# Shaping a nanobody against a bacterial cupin

The target was a quercetin dioxygenase-like cupin family protein from Novispirillum itersonii. Its binding site spanned several strands and loops, combining a hydrophobic patch with a stretch rich in acidic side chains.

Target sequence: MAINLISLAHTLPKEWQGHRAGSLEGTALKLFRMEGTALPEECHPDYTEIFIVLEGEMHLVVNGETETLRAGDMRHIPPSTPHSVLAGSRGVLMILDNEPA

Starting nanobody: QVQLQESGGGLVQTGGSLRLSCKASGRTLDIYAMAWSRQAPGKQREFVASIRWSSSYLYYSGSVKGRFTVSRDNAKETVYLQMNDLKPEDSAVYYCAAGTKMRPGGVDEDDAYWGRGTQVTVSS

Backbone model:
């Protein structure tokens, strides 16, 4: 049975609280709802993340430069790449990373 | 129920080093991420560093990046904060926090388990 990820994200109890929607060979599929709250800078030395905006838009800072991602946009975040989310981002974000489940 | 106990604080001269430890106990399999925060007298508590419990995900505040290193030993259920090149402005009570919910940034301080803190004092 197909699952609509956007609808699922809107049932999550709290902005930025993650839901593991699945995993594939060590890659986790993590789902989040954005409601305007900024996230501080993060940097992951050991693995890549892929950000996919499923709904709305995200104001992402990567290496100090702001990019706006809209529904359908995908962004790779290589290892050791500082990134943060600015206030005003709203919608649904899926993050793929190769963290152990 | 997660319990946390910090240790390793003390008095150190400017430019010195200290290593803090945070031992977790209780339902430690529920831990998603650990964080260090600090609070100086008369100031708000500020984030220092965080680490994911089961990956190499790390994060540092700008004020400590390059000087502090967070690490963990899951077999000992312990996280560490190695503090180098200490400055008087690093003086604070250092707190360990544990989050059990998956979140970017690691630990939601409003929904975390907290230790009692350990004092770090850096003399000029």
């Amino acid at each position: 049975m197909a699952i609509n990820l956007i609808s699922l994200a809107h049932t999550l109890p709290k902005e930025w609280q993650g839901h593991r929607a699945g995993s594939l060979e060590g890659t986790a599929l993590k789902l989040f709802r954005m409601e305007g709250t900024a996230l501080p800078e993060e940097c992951h030395p050991d693995y890549t993340e892929i950000f996919i905006v499923l709904e709305g838009e995200m104001h992402l800072v990567v290496n100090g430069e702001t990019e706006t991602l809209r529904a359908g946009d995908m962004r790779h975040i290589p290892p050791s790449t500082p990134h943060s989310v600015l206030a005003g981002s709203r919608g649904v974000l899926m993050i793929l990373d190769n963290e152990p489940a | 129920q997660v319990q946390l106990q910090e240790s390793g604080g003390g008095l150190v001269q400017t430019g010195g080093s200290l290593r803090l430890s945070c031992k977790a106990s209780g339902r430690t399999l529920d831990i998603y991420a650990m964080a260090w925060s600090r609070q100086a007298p008369g100031k708000q508590r500020e984030f220092v560093a965080s680490i994911r419990w089961s990956s190499s995900y790390l994060y540092y505040s700008g004020s400590v990046k390059g000087r502090f290193t967070v690490s963990r030993d899951n077999a000992k259920e312990t996280v560490y904060l190695q503090m180098n090149d200490l400055k008087p402005e690093d003086s604070a009570v250092y707190y360990c926090a544990a989050g059990t919910k998956m979140r970017p940034g690691g630990v939601d301080e409003d929904d975390a388990y907290w230790g009692r803190g350990t004092q770090v004092t850096v003399s000029s």

Residues are numbered sequentially along each chain, not by an antibody scheme. At the start, the binder's CDR2 loop lay against target P40 to Y47 and E99, while CDR3 mainly covered target K14 to R20, K30, F32 and L39. All structures and outcomes here came from computer prediction, and none was measured in an experiment.

## CDR3 charges and the CDR2 face

The first variant changed D to G at position 108, removing the binder's salt bridge with target K14. It was predicted to bind more weakly. No reliable pose emerged, so the lost charge pair was only a plausible cause.

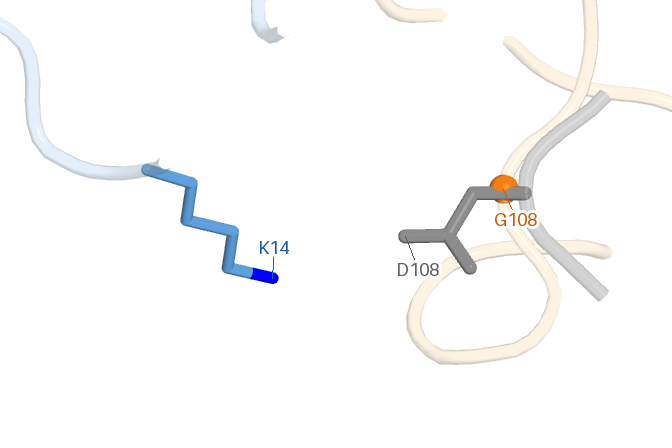
D to G at position 108 near target K14, with the old side chain gray, the new one orange and target residues blue. Only one of the repeated predictions is pictured each time, with dashes for its possible hydrogen bonds; the discussion ignores those that don't recur across predictions.

Next, K to G at position 101 was paired with G to P at position 106. The lysine had rested on target Q17, and the glycine had no lasting partner. Predicted binding weakened, and the nanobody could not be placed with confidence. Either replacement may have altered the shape of CDR3.

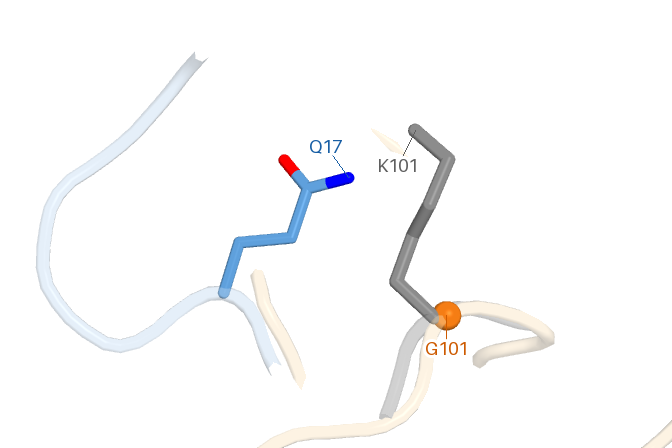
K to G at position 101, beside target Q17.

Replacing L with V at position 58 shortened a side chain that grazed target C43. Modelled binding stayed about the same. Valine made similarly faint contact, suggesting there had been little to lose.

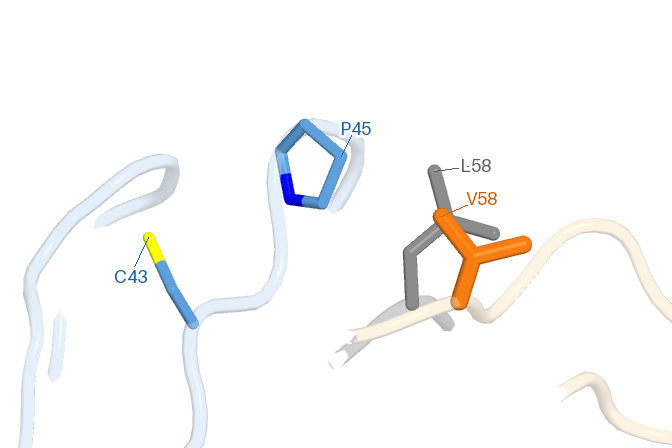
L to V at position 58, with target C43 and P45.

S to V at position 55 altered a residue that hydrogen-bonded to and lay against target E99. This variant was expected to bind about as well as the start. Valine leaned on target P100 instead, perhaps offsetting the lost bond, while binder Y57 lost contact with target H44.

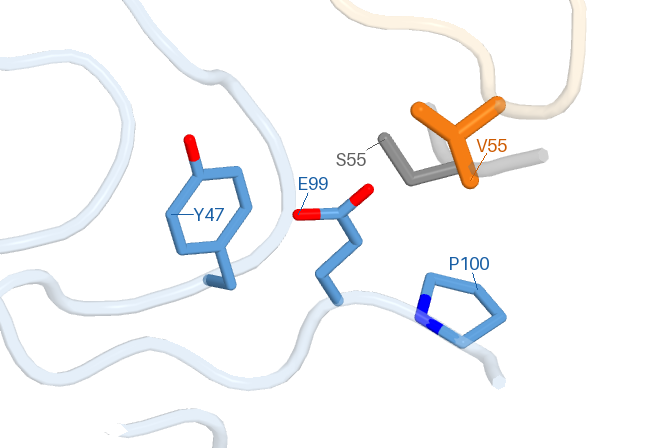
S to V at position 55, with target Y47, E99 and P100.

Another variant combined S to A at position 55, beside target E99, with Y to D at position 59, where the ring had covered target P40, E41 and E42. It was predicted to bind far more weakly and had no dependable pose. A short acidic side chain may have fitted poorly beside those glutamates, but neither replacement was tested alone. The start remained the best design so far.

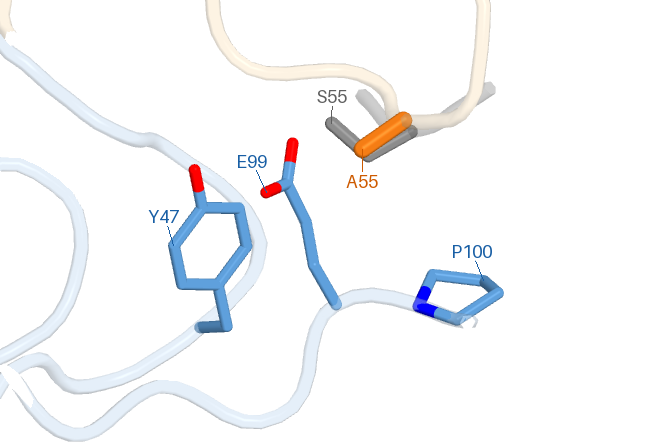
S to A at position 55, overlaid on the earlier pose, with target Y47, E99 and P100.

## The hydrophobic patch

P to L at position 104 changed a residue seated against target W16, F32 and L39. The variant was predicted to bind more tightly and became the best design so far. Leucine kept those contacts, reached target I95 and formed a backbone hydrogen bond with target W16. It probably filled the patch better while supplying the backbone NH that proline lacks. Elsewhere, CDR2 gained contacts with target P45, Y47 and E49, and binder G105 lost its hydrogen bond to target E42.

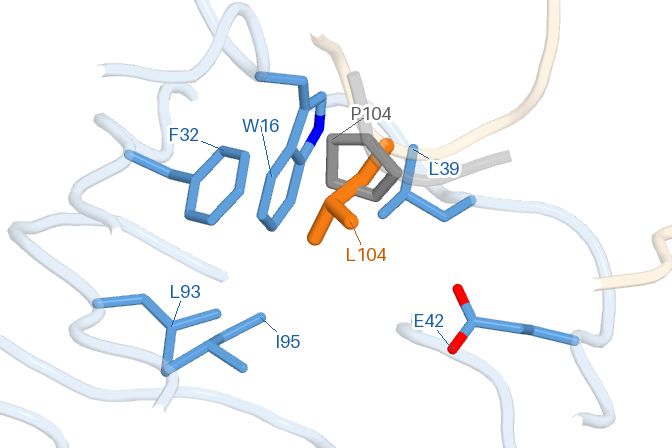
P to L at position 104, among target W16, F32, L39 and I95.

## Around the acidic stretch

With binder L104 carried forward, R to N at position 52 came together with Y to L at position 59. The arginine had formed a salt bridge with target E99, and the tyrosine a hydrogen bond with target E42. Predicted binding fell sharply, leaving the pose uncertain. Removing both polar interactions could explain this, though their shares could not be separated.

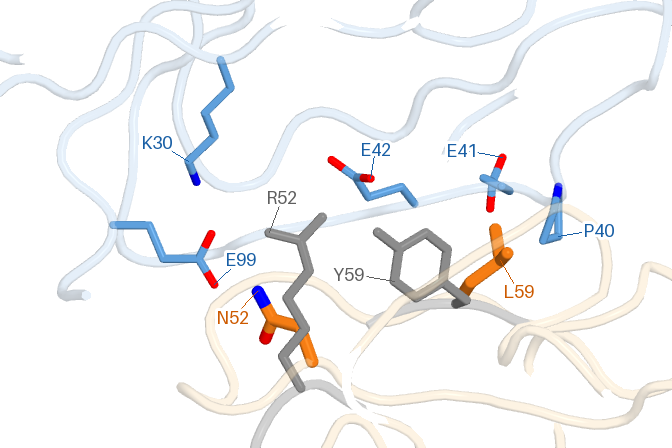
R to N at position 52 and Y to L at position 59, overlaid on the earlier pose, with target K30, E42 and E99.

Y to T at position 59 and D to T at position 108 altered the partners of target E42 and K14, respectively. The pair was modelled to bind more weakly. Binder T59 still hydrogen-bonded to target E42, whereas binder T108 left target K14, which paired with binder D110 instead. Binder L104 also lost contact with target I95, so the substitute bridge may have come with a poorer fit.

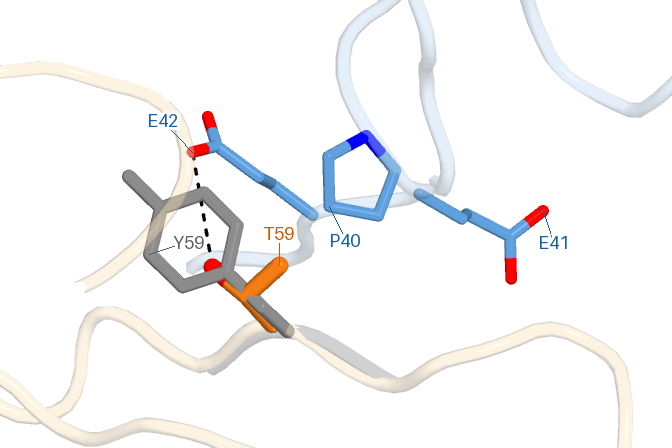
Y to T at position 59, with target P40, E41 and E42.

Y to F at position 57 removed a hydroxyl that bonded to target E49 and D97. Computed binding was essentially unchanged. The ring still lay against target E42, H44, Y47, E49 and E99, suggesting that the hydrogen bonds had added little.

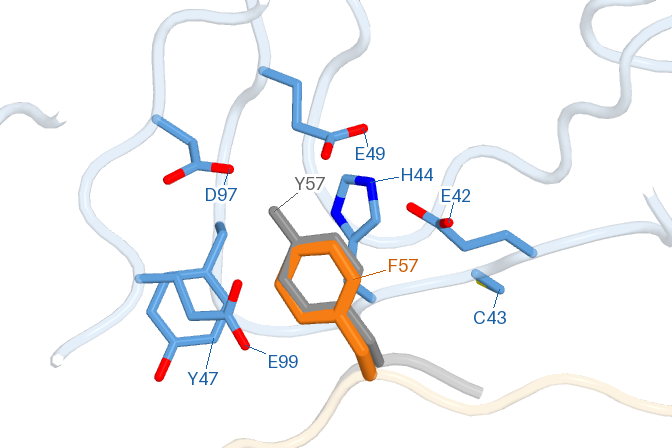
Y to F at position 57, with target H44, Y47, E49 and D97.

R to I at position 52 replaced the arginine that bridged to target E99 while sitting near the like charge of target K30. This variant was predicted to bind more weakly. Isoleucine found no stable partner, and binder S55 lost its hold on target E99 and Y47. The arginine probably helped anchor this part of CDR2.

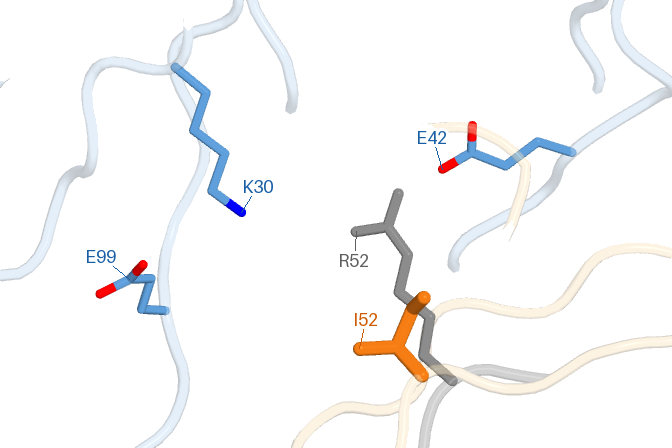
R to I at position 52, with target K30, E42 and E99.

Y to I at position 57 exchanged the ring nestled by target H44 and Y47, while D to E at position 111 lengthened a residue that just reached target K14. Predicted binding held level. Isoleucine retained only target E42, H44 and Y47, and the glutamate formed a salt bridge with target K14. Gains and losses may have cancelled, or both may have been minor.

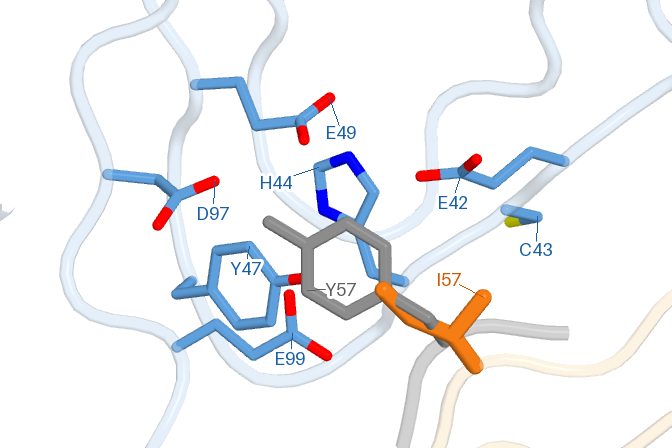
Y to I at position 57, with target E42, H44, Y47 and E49.

A to Q at position 33, which had no regular target contact, accompanied K to S at position 101, which brushed target Q17. The variant was expected to bind more weakly. Neither new residue gained a partner, while binder R52, M102 and L104 lost packing against target E99, R20 and I95, respectively. The cost therefore seemed indirect and could have come from either replacement.

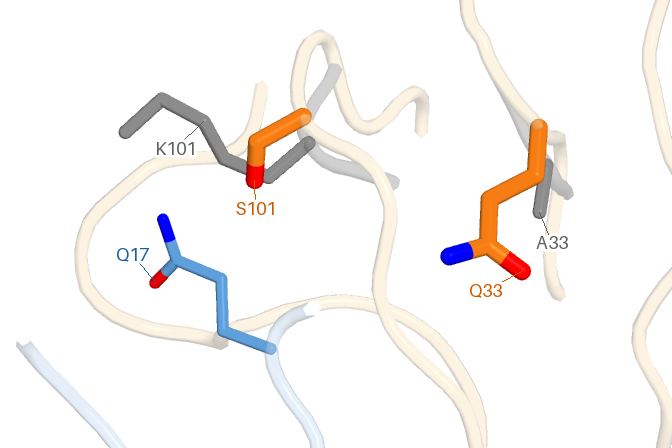
K to S at position 101 and A to Q at position 33, with target Q17.

Y to R at position 59 put a positive charge where tyrosine had hydrogen-bonded to target E42. Modelled binding weakened, even though arginine formed a salt bridge with that glutamate and met target P40. Binder K65 lost its bridge to target E41, and binder L58 its backbone bond to target C43. The new pairing may have cost more nearby than it supplied.

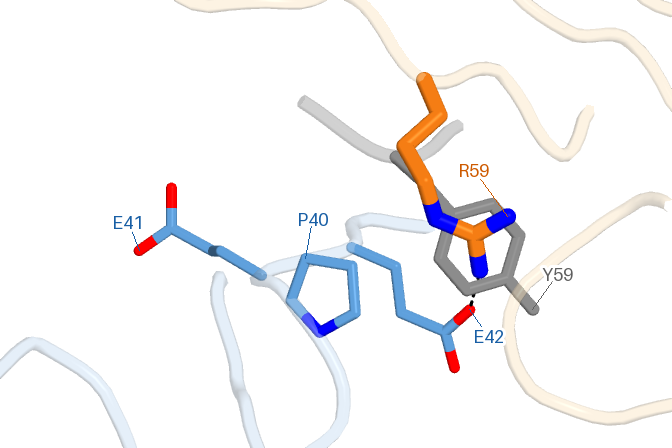
Y to R at position 59, with target P40, E41 and E42.

## Along target L39 to Y47

G to V at position 105 added a branched side chain where the binder had only skimmed target L39 and P40. The variant was predicted to bind far more weakly. Valine pressed against both residues, but CDR2 lost interactions with target P45, Y47 and E49. Glycine's small size or backbone freedom probably let both loops settle together.

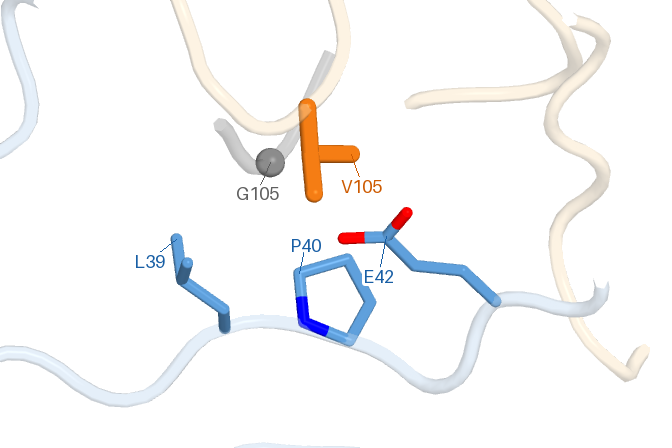
G to V at position 105, with target L39, P40 and E42.

L to Y at position 58 enlarged a residue whose backbone hydrogen-bonded to target C43. Predicted binding tightened, making this the best design so far. Tyrosine preserved that bond and also lay against target P45. Aromatic rings often stack well on proline, which may explain a benefit that the shorter valine had not offered.

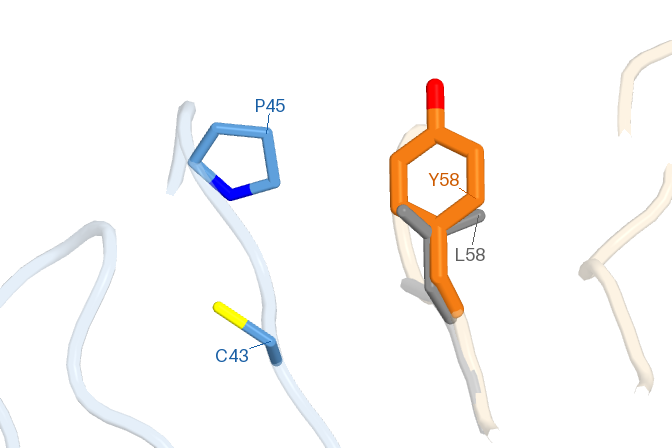
L to Y at position 58, with target C43 and P45.

On the binder carrying L104 and Y58, L to S at position 29 was combined with Y to F at position 57. The leucine had no persistent target contact, and the tyrosine hydrogen-bonded to target E49. The variant was predicted to bind about equally well and was not kept. Serine gained no contact and phenylalanine preserved the ring's packing, again suggesting a dispensable hydroxyl.

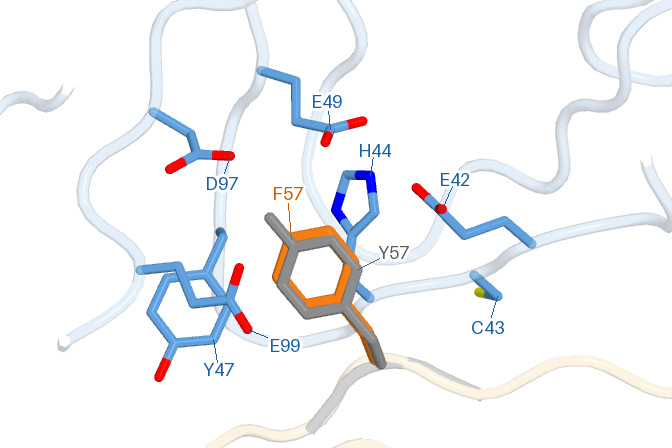
Y to F at position 57, with target E42, H44, Y47 and E49.

Y to L at position 57 and Y to E at position 59 then removed two rings. The former had contacted target E42, H44, Y47, E49 and E99, and the latter target P40 and E42. The pair was predicted to bind more tightly, and both were carried forward. Leucine kept only target E42 and H44, while glutamate lay along target P40 to E42, close to the like charge of E42. Binder S55 traded target Y47 for P100. These contacts did not readily explain the gain, and neither replacement could be credited alone.

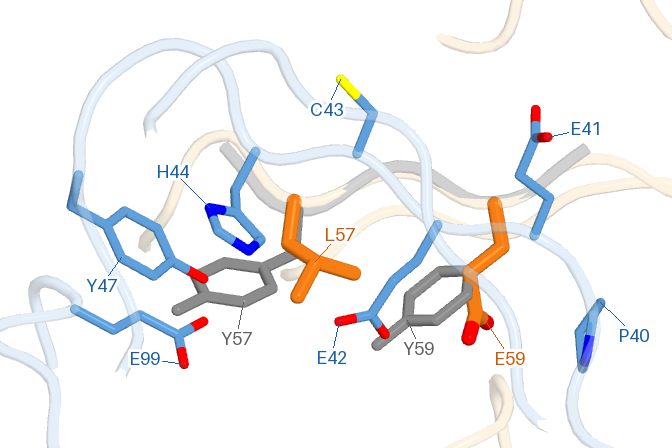
Y to L at position 57 and Y to E at position 59, with target P40, E41, E42 and H44.

## CDR3 beside target Q17

K to D at position 101 reversed the charge of a side chain resting on target Q17. This variant was modelled to bind far more weakly and gave no trustworthy pose. Lysine's reach or positive charge may have suited this largely acidic site, consistent with the setbacks in the variants containing glycine or serine here.

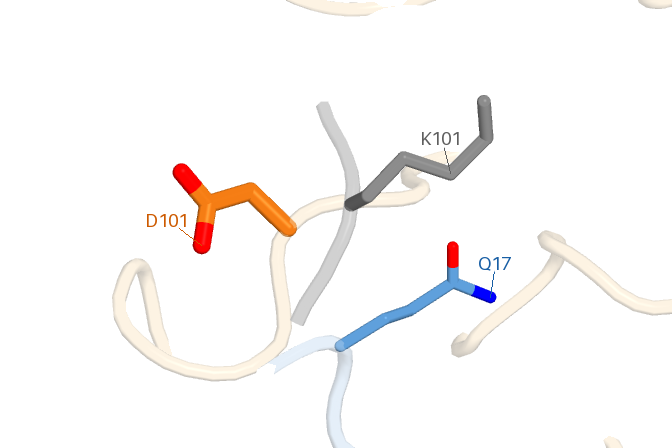
K to D at position 101, beside target Q17.

## The whole interface

The overall best design carried Y to L at position 57, L to Y at position 58, Y to E at position 59 and P to L at position 104. It was predicted to bind far more tightly than the start, with a confidently modelled interface.

Final sequence: QVQLQESGGGLVQTGGSLRLSCKASGRTLDIYAMAWSRQAPGKQREFVASIRWSSSLYEYSGSVKGRFTVSRDNAKETVYLQMNDLKPEDSAVYYCAAGTKMRLGGVDEDDAYWGRGTQVTVSS

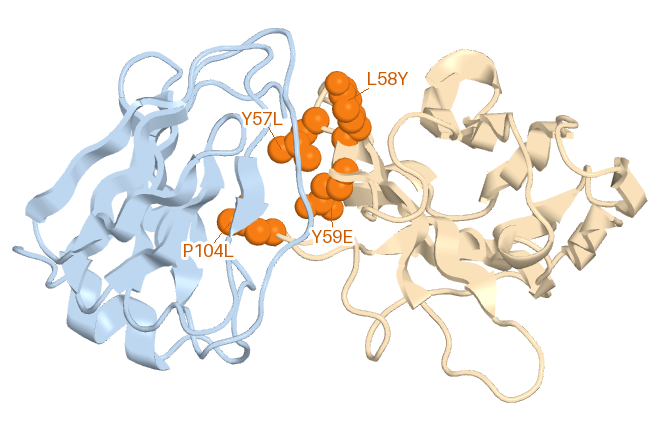
The final complex, with the target pale blue, the binder pale orange and side chains that differ from the start as orange spheres.

In CDR3, the predictions favored leucine at position 104, filling the patch of target W16, F32, L39 and I95. Its backbone bonded to target W16, as that of binder M102, which was never varied, did to target G18. They also favored keeping lysine at 101, glycine at 105 and aspartate at 108, opposite target K14.

In CDR2, they favored arginine at 52 for target E99 and tyrosine at 58 against target P45. Position 55 tolerated valine, and position 57 accepted several hydrophobic side chains without needing a hydroxyl. Charge matching was a poor guide at 59, where arginine lost ground but glutamate, together with leucine at 57, gained it. The clearest things to avoid, by these predictions, were a branched side chain at 105, an acid at 101, and removal of the salt bridges made by positions 52 and 108.